User: The target is a phage tail protein.

Target sequence: MTIFFSPTTGAFYDDAFWEAPLPDDAVEISAEDHAALLEAASTGKVIQAGPDGAPVAVDAPTPPIVTLAALARRRRDLEVDRLRWLIERHRDEIALGLTTTLTPEDFTLVLQHLQALRDVPEQPGFPEQIDWPELPPELLPAAA

Starting antibody Fv: VH: EVQLLESGGDLIQPGGSLRLSCAASGVTISSYDMSWVRQAPGKGLEWVSIIRRRGSTSYADSVKGRFTISRDNSKNTLYLQMHSLRAEDTAVYYCARDNNLLGMDVWGKGTTVTVSS VL: DIVMTQSPSFLSASVGDRVTITCRASQGIDVFLAWYQQKPGKAPKLLIQAAEFLHSGVPSRFSGSGSGTEFTLTISSLQPEDFATYYCQQDFIYPWTFGQGTKVEIK

Predicted starting complex, target first:
């Protein structure tokens, strides 16, 4: 049983199991190295091609803390945009003298929710641990 | 090493009640959002409920009013109290750590609930 | 509720094949999508976070892409241990919802 690694596919090939032609860049690795790499993968590392084309186990990429903050601000902005029209409708209804769809109490809850969303980046755990504000489901807009 | 272990699954008749437990080690569950996810035999995954860090909860429509998620921080244990069980509640129930923007990264091994006459 | 639809539902492939699974959301979810792998009798395992970021311990042959309503999971060269069911899941709006799953089997 001979084990190969292809840098371009990032995969191991066993010539006793594999029926198709091996990739042109496949390199032979020892059974000991293959077992060590699989053990490293089981602990959270990723296998990739090293500089020589031989497989190496490296730490998996995680989003950097800057990326987490950007994702959180992106979510916050999307949630604010979903609710902007509720504010616009309420104000239009008042201006036209109509019975408002939201009660004054529920409109206050919407405004408090939007302010809590704007304040998300100021939370002590931001961006790793975020307490997302919640609005009662009956006040959420229907999906478009 | 973070581990979640569910227990309390059983065979029960329709209309019955059951409480599932999820014991956590290597993590303080009150520092994270925690979810229950279920999978009926041969079917896909269905999210059931979440309890957030600050204690607020949300439920799937299929279980609202019948299931209650809770936790006991002193025991580092998550619970799912189920009432008025129906045949369609038959599933493997998983607890999972919910990282919000980053998905559910730690799962228990599951506990099986069977609701049948 | 946001409906997540995977394509295909079933896929037969050989070791070494490039596999692509798609996931469509019924409304925009931006990048707030995760991918999971599940083997029979086991809990799901997180593969991809926020559409494109590999979770710790996931091999580099897995990749994710997409935003809005269209997402893909790609396995560049399928390995014997990759025969499993794959689920996408949105984490943008409660309730969290999963796709129906894509079962990848050996040809």
């Amino acid at each position: 049983m001979t084990i190969f690694f292809s840098p371009t596919t990032g995969a191991f090939y066993d010539d006793a199991f594999w029926e198709a032609p091996l990739p042109d860049d496949a390199v032979e690795i020892s059974a000991e190295d293959h077992a060590a790499l699989l053990e490293a993968a089981s602990t959270g590392k990723v296998i990739q091609a090293g500089p020589d084309g031989a497989p190496v186990a490296v730490d998996a990429p995680t989003p950097p803390i800057v990326t987490l903050a950007a994702l959180a601000r992106r979510r916050r902005d999307l949630e604010v945009d979903r609710l902007r029209w509720l504010i616009e409708r309420h104000r239009d209804e008042i201006a036209l003298g109509l019975t408002t769809t939201l009660t004054p109490e529920d409109f206050t809850l919407v405004l408090q929710h939007l302010q809590a969303l704007r304040d998300v980046p100021e939370q002590p755990g931001f961006p790793e641990q975020i307490d997302w504000p919640e609005l009662p489901p009956e006040l959420l807009p229907a999906a478009a | 090493e973070v581990q979640l272990l569910e227990s309390g699954g059983d065979l029960i008749q329709p209309g019955g009640s059951l409480r599932l437990s999820c014991a956590a080690s290597g993590v303080t569950i009150s520092s994270y959002d925690m979810s229950w996810v279920r999978q009926a035999p041969g079917k896909g995954l269905e999210w059931v409920s979440i309890i957030r860090r600050r204690g607020s909860t949300s439920y799937a429509d299929s279980v609202k009013g019948r299931f209650t998620i809770s936790r006991d921080n002193s025991k580092n244990t998550l619970y799912l109290q189920m009432h008025s069980l129906r045949a369609e509640d038959t599933a493997v129930y998983y607890c999972a750590r919910d990282n919000n923007l980053l998905g559910m990264d730690v799962w228990g091994k599951g506990t099986t609930v069977t609701v049948s006459s | 509720d946001i409906v997540m639809t995977q394509s295909p539902s079933f896929l037969s492939a050989s070791v070494g094949d490039r596999v692509t699974i798609t996931c469509r959301a019924s409304q925009g979810i931006d990048v707030f999508l995760a991918w999971y792998q599940q083997k029979p009798g086991k809990a799901p395992k997180l593969l991809i976070q926020a559409a494109e970021f590999l979770h710790s311990g996931v091999p580099s042959r897995f990749s994710g892409s997409g935003s809005g309503t269209e997402f893909t999971l790609t396995i560049s060269s399928l390995q014997p241990e990759d025969f499993a069911t794959y689920y996408c899941q949105q984490d943008f709006i409660y309730p969290w919802t999963f796709g129906q799953g894509t079962k990848v089997e050996i040809k």

Advisor: All structures and effects on binding here are a model's predictions, and none has been measured.

User: Numbering each chain sequentially, what do H:R53K and H:L102F in the heavy chain do?

Advisor: Predicted affinity decreases. H:Arg53 packs against target Gln129 and forms a salt bridge with target Asp131, whereas lysine only grazes them despite keeping the charge. H:Phe102 retains the leucine's contact with target Leu68 and also reaches target Leu71, but the binder shifts and light-chain L:Ala50 loses that residue. Either substitution could be responsible. The starting design remains the parent.

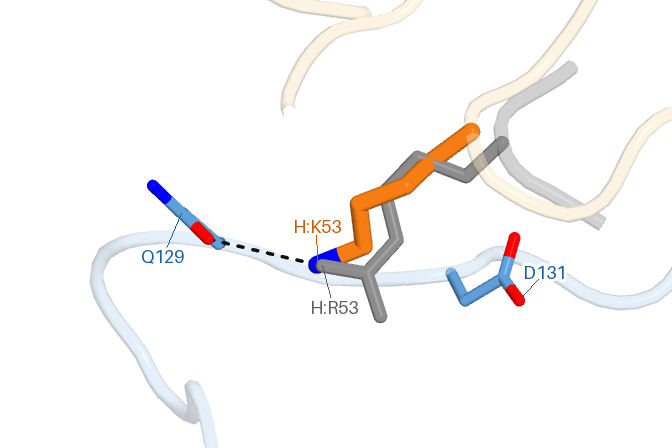
H:R53K beside target Gln129 and Asp131, with the old side chain in gray, the new one in orange and target residues in blue. Each close-up shows one of several predicted models, with close polar atoms joined by dashes; only those that persist from model to model count as bonds in the text.

User: What about H:N100V with L:F32Y?

Advisor: Predicted affinity decreases sharply. In the parent, H:Asn100 lightly brushes target Arg75, Ile130 and Trp132, while L:Phe32 lies against Leu71, Arg75 and Leu78 on a target helix. The variant cannot be placed reliably, so its contacts are unknown. Tyrosine's hydroxyl may fit poorly among those leucines, but the valine could also matter.

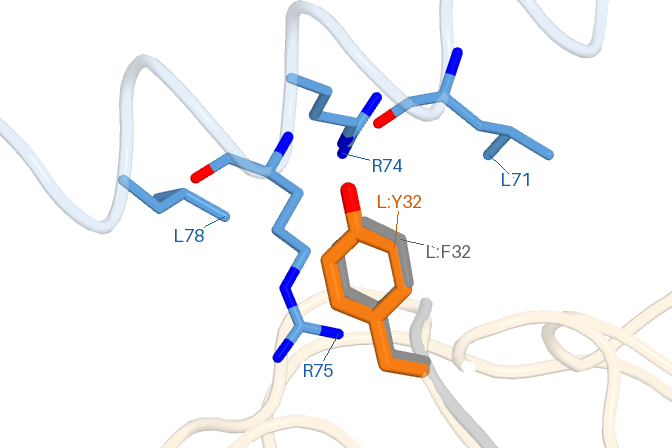
L:F32Y laid onto the parent's pose, with target Leu71, Arg74, Arg75 and Leu78.

User: And H:R53I with L:F32D?

Advisor: There is a large decrease in predicted affinity, and no dependable binding pose emerges. Isoleucine cannot replace the salt bridge from H:Arg53 to target Asp131. Aspartate at L:32 might seem suited to target Arg75, but it removes a broad ring that also covers two target leucines. Both losses plausibly contribute.

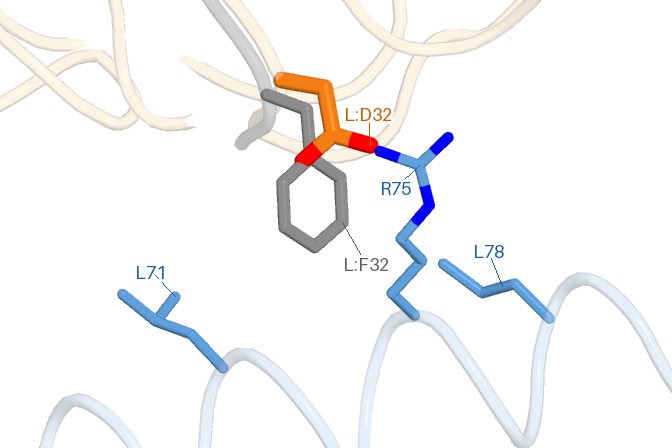
L:F32D overlaid on the parent's pose, near target Leu71, Arg75 and Leu78.

User: How do L:D91N and L:F92L fare?

Advisor: Predicted affinity increases, and this variant becomes the parent. Both original residues make backbone hydrogen bonds to target Arg75. Afterwards L:Asn91 only skims it, while L:Leu92 preserves the packing against target Leu78. Meanwhile H:Asn100 gains a backbone hydrogen bond to target Arg75 and takes over packing against target Trp132 from H:Leu101, and L:Asp30 loses its packing with target Arg74 but keeps their salt bridge. The benefit may come from this rearrangement, though neither substitution can be credited alone.

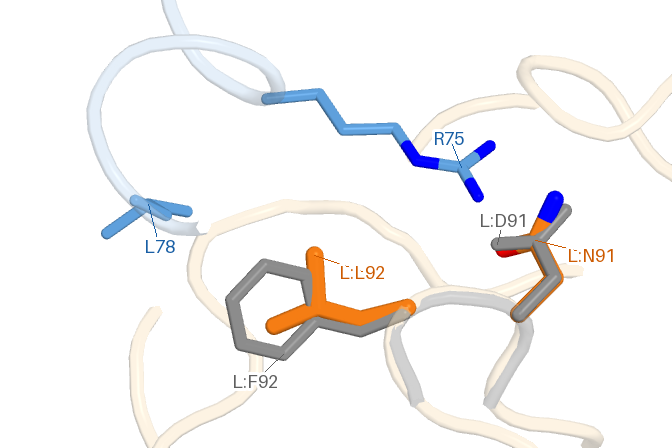
L:F92L and L:D91N with target Arg75 and Leu78.

User: What happens with H:Y32N and L:S56Q?

Advisor: Predicted affinity is essentially unchanged, so the parent stays. H:Tyr32 has only a glancing contact with target Gln129, and asparagine makes no lasting one. L:56 trades a hydrogen bond to the backbone of target Gly44 for packing against target Ala60. H:Arg53 also loses its hydrogen bond to the backbone of target Ile130 and its packing with target Asp131, suggesting that these contacts are minor or compensated.

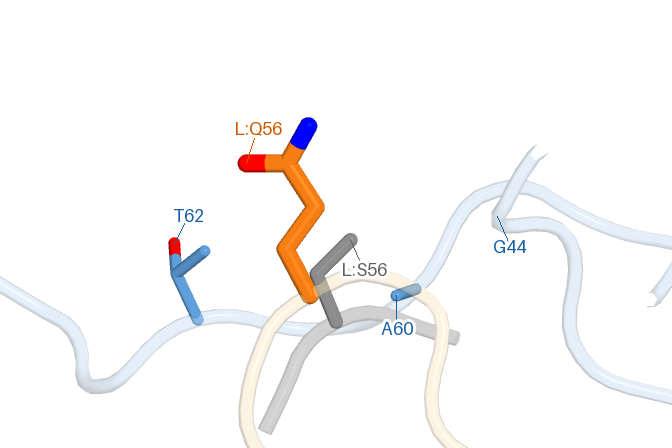
L:S56Q with target Gly44, Ala60 and Thr62.

User: What do H:T57K and L:D30Y do?

Advisor: They decrease predicted affinity greatly, leaving no trustworthy pose. H:Thr57 has no stable contact with the target, but L:Asp30 pairs with target Arg74 and rests against target Leu78. Replacing that small acid with a bulky neutral ring is the likelier cause, although the lysine's effect cannot be separated.

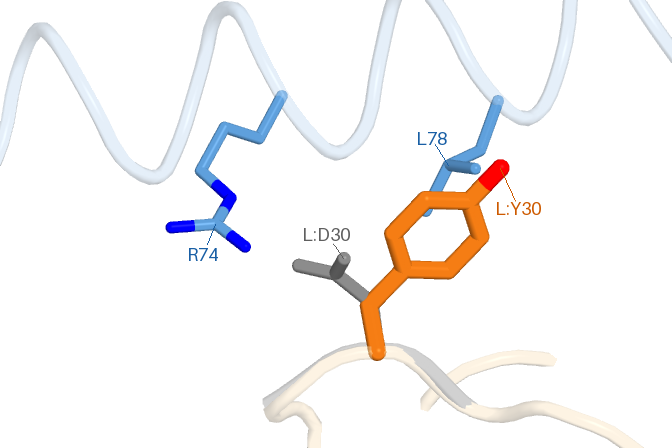
L:D30Y placed on the parent's pose, with target Arg74 and Leu78.

User: How about H:T57Y with H:L102W?

Advisor: Predicted affinity decreases steeply. Neither residue at H:57 engages the target consistently. H:Trp102 touches target Leu71 as well as the leucine's partner, target Leu68, and H:Leu101 regains target Trp132. However, the hydrogen bonds from H:Asn100 to target Arg75 and from H:Arg53 to target Ile130 disappear, as does the packing of L:Leu92 against target Leu78. As with phenylalanine earlier, a larger ring at H:102 may add local contact while disturbing the fit elsewhere.

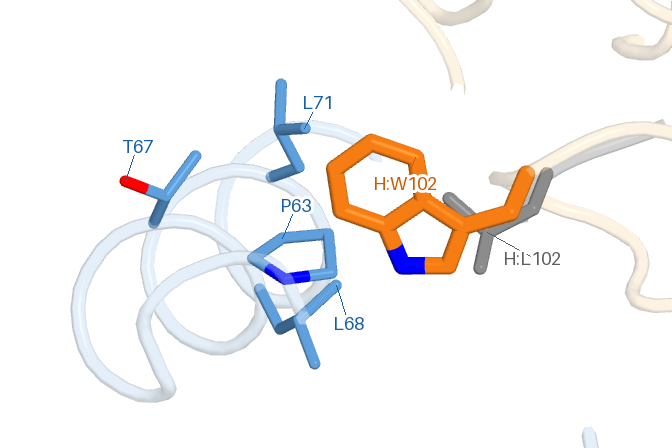
H:L102W among target Pro63, Thr67, Leu68 and Leu71.

User: And L:D30L together with L:F32Y?

Advisor: This pair brings a large decrease in predicted affinity. Leucine lacks the charge that links L:Asp30 to target Arg74, and tyrosine adds a polar group where L:Phe32 meets target Leu71, Arg74, Arg75 and Leu78. The modelled complex is too uncertain to show new contacts, or which change matters more.

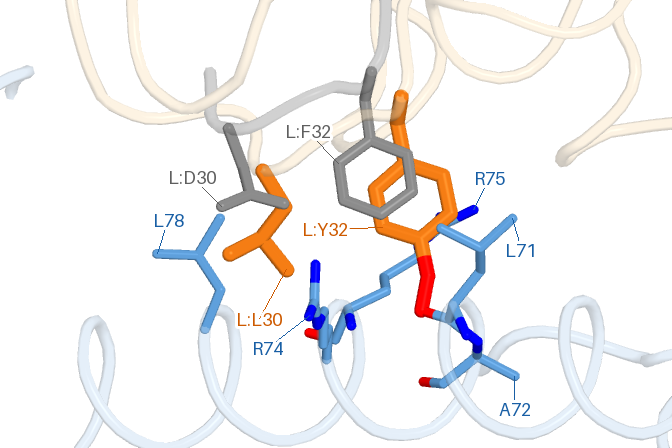
L:F32Y and L:D30L with target Leu71, Ala72, Arg74, Arg75 and Leu78.

User: What is the effect of L:F53W and L:L92K?

Advisor: Predicted affinity holds about level, and neither substitution is carried forward. L:Trp53 keeps the phenylalanine's contact with target Thr67 and exchanges target Pro63 for Pro64. L:Lys92 gives up packing against target Leu78 but makes a backbone hydrogen bond to target Arg75, as L:Asn91 now does. H:Asn100 gains a hydrogen bond to target Trp132 and L:Asp30 packs against target Arg74 again, while H:Arg53 loses its bond to target Ile130. These exchanges appear to balance.

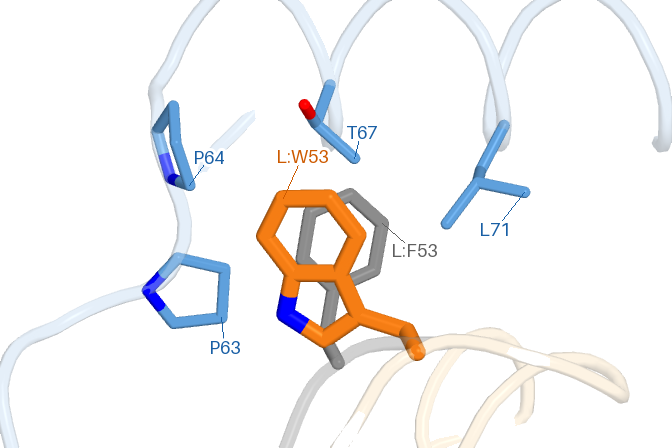
L:F53W with target Pro63, Pro64, Thr67 and Leu71.

User: What about L:D30T with L:F53M?

Advisor: Predicted affinity decreases markedly. Methionine keeps the phenylalanine's contacts with target Pro63 and Thr67, and L:Thr30 still meets target Leu78, but the salt bridge to target Arg74 is gone. The binder shifts, gaining backbone hydrogen bonds from L:Asn91 and L:Leu92 to target Arg75, while H:Arg53 loses its bond to target Ile130 and packing with target Asp131. Because threonine is small, this suggests that the missing charge matters even without added bulk.

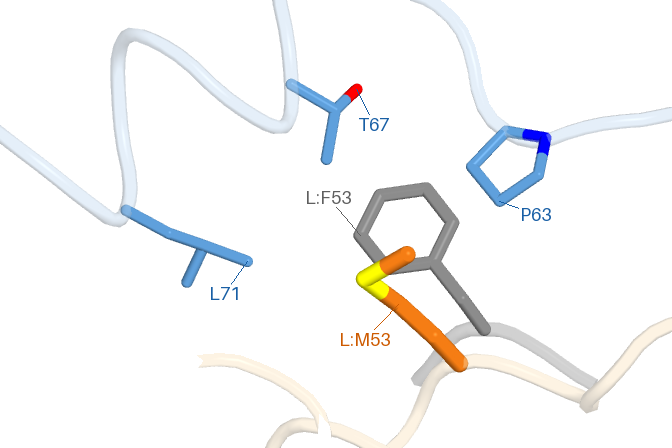
L:F53M with target Pro63, Thr67 and Leu71.

User: How does the variant with L:D30W and L:F53K do?

Advisor: Its predicted affinity decreases greatly, and its position on the target is unresolved. Tryptophan cannot supply the aspartate's salt bridge to target Arg74, and lysine puts a charge where L:Phe53 lies against target Pro63 and Thr67. Either could be disruptive.

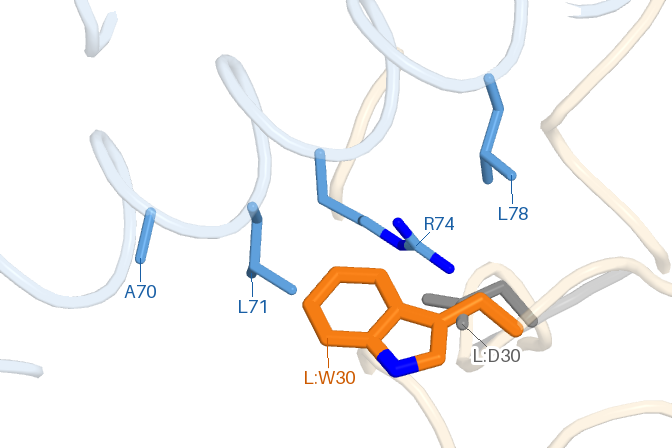
L:D30W with target Ala70, Leu71, Arg74 and Leu78.

User: And L:I29V with L:I93D?

Advisor: Predicted affinity increases, making this the new parent. L:29 has no persistent target contact before or after. L:Ile93 merely packs against target Arg82, whereas aspartate forms a salt bridge with it. Hydrogen bonds appear from H:Asn100 to target Trp132 and from the L:Asn91 backbone to target Arg75, and L:Asp30 regains packing with target Arg74. H:Arg53 loses its bond to target Ile130 and packing with target Asp131, and L:Leu92 leaves target Leu78. The same indirect gains accompany L:F53W and L:L92K without net benefit, so the salt bridge is the likeliest explanation, though the valine may contribute.

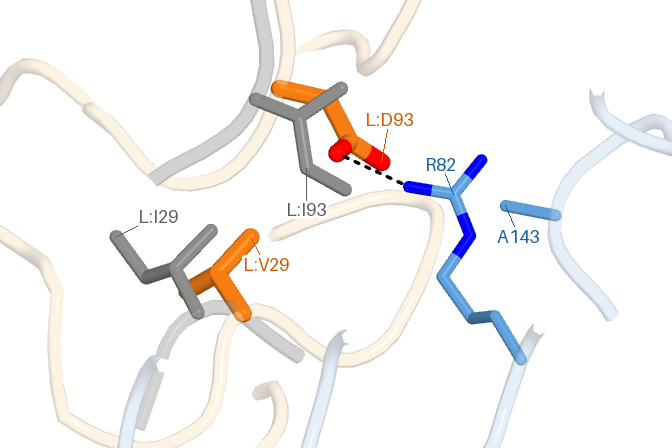
L:I93D and L:I29V with target Arg82 and Ala143.

User: What happens with H:S56G and L:D30T?

Advisor: A large decrease in predicted affinity follows. Like the serine, H:Gly56 hydrogen-bonds to target Glu134, now through its backbone. L:Thr30 keeps the packing against target Arg74 and Leu78 but loses the salt bridge, and L:Val31 no longer packs against that arginine. This again implicates the charge at L:30, although glycine could also loosen its own loop.

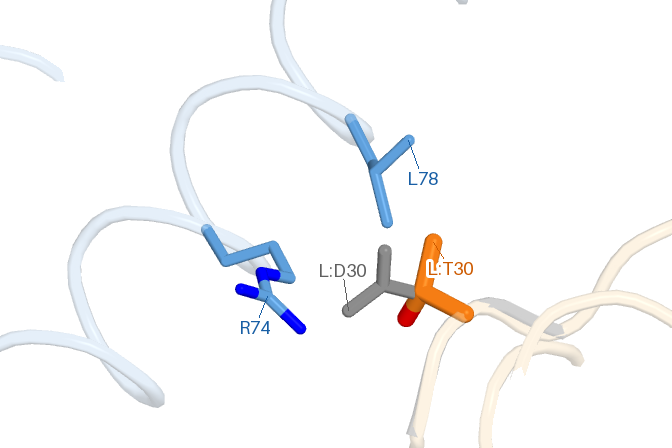
L:D30T with target Arg74 and Leu78, the parent laid onto the variant's pose.

User: What do H:R54N and L:N91E do?

Advisor: Predicted affinity decreases, so the parent is retained. H:Arg54 packs against target Asp131, whereas the shorter asparagine hardly reaches target Asp131 or Trp132. L:Glu91 keeps the backbone hydrogen bond to target Arg75. H:Asn100, however, loses its packing with that arginine and its hydrogen bonds to target Arg75 and Trp132. New contacts from H:Leu101 to target Trp132 and H:Leu102 to target Leu71 apparently do not compensate.

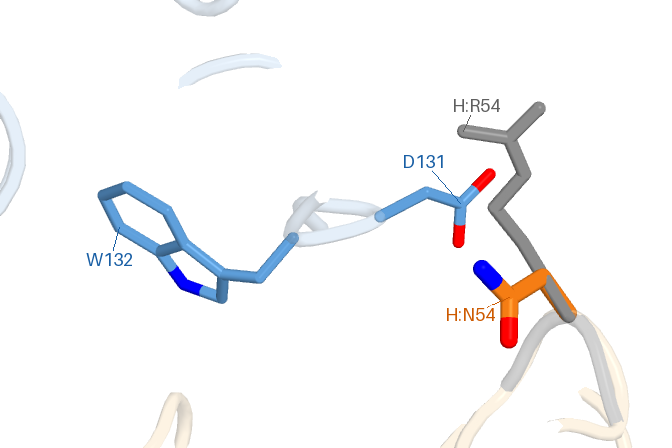
H:R54N with target Asp131 and Trp132, the parent overlaid on the variant's pose.

User: Which design is best overall?

Advisor: It is the one carrying L:I29V, L:D91N, L:F92L and L:I93D. Its predicted affinity is far higher than the starting design's, and its interface is modelled with moderate confidence.

Final design: VH: EVQLLESGGDLIQPGGSLRLSCAASGVTISSYDMSWVRQAPGKGLEWVSIIRRRGSTSYADSVKGRFTISRDNSKNTLYLQMHSLRAEDTAVYYCARDNNLLGMDVWGKGTTVTVSS VL: DIVMTQSPSFLSASVGDRVTITCRASQGVDVFLAWYQQKPGKAPKLLIQAAEFLHSGVPSRFSGSGSGTEFTLTISSLQPEDFATYYCQQNLDYPWTFGQGTKVEIK

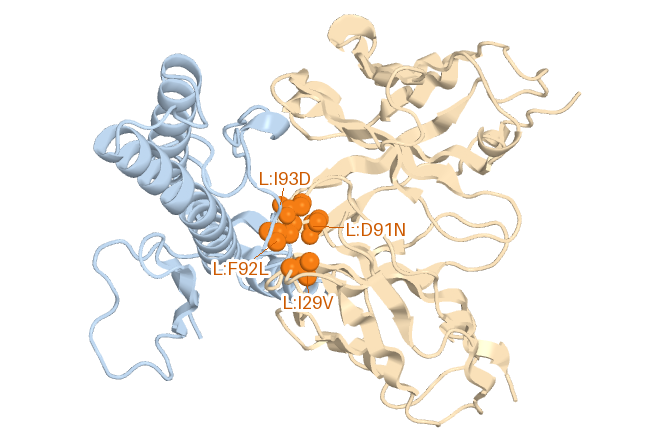
The final complex, with the target in pale blue, the binder in pale orange and side chains that differ from the start as orange spheres.

User: What does this target want from a binder?

Advisor: The predictions favor acids facing the target's helical arginines: L:Asp30 at Arg74 and L:Asp93 at Arg82. Between these, target Arg75 takes backbone hydrogen bonds from H:Asn100, L:Asn91 and L:Leu92, with H:Asn100 also engaging target Trp132. The target's acidic loop suits basic and polar partners, H:Arg53 and H:Arg54 at Asp131, and H:Arg52 and H:Ser56 at Glu134. Nonpolar L:Phe32, L:Ala50, H:Leu101 and H:Leu102 cover target Leu68, Leu71 and Leu78.

The predictions disfavor removing the acid at L:30, since every variant that does so fares much worse. They also argue against tyrosine or aspartate at L:32, aromatic bulk at H:102, and replacing H:Arg53 or H:Arg54, while tryptophan at L:53 with lysine at L:92 is tolerated. Because all substitutions come in pairs, each single-position preference remains an inference.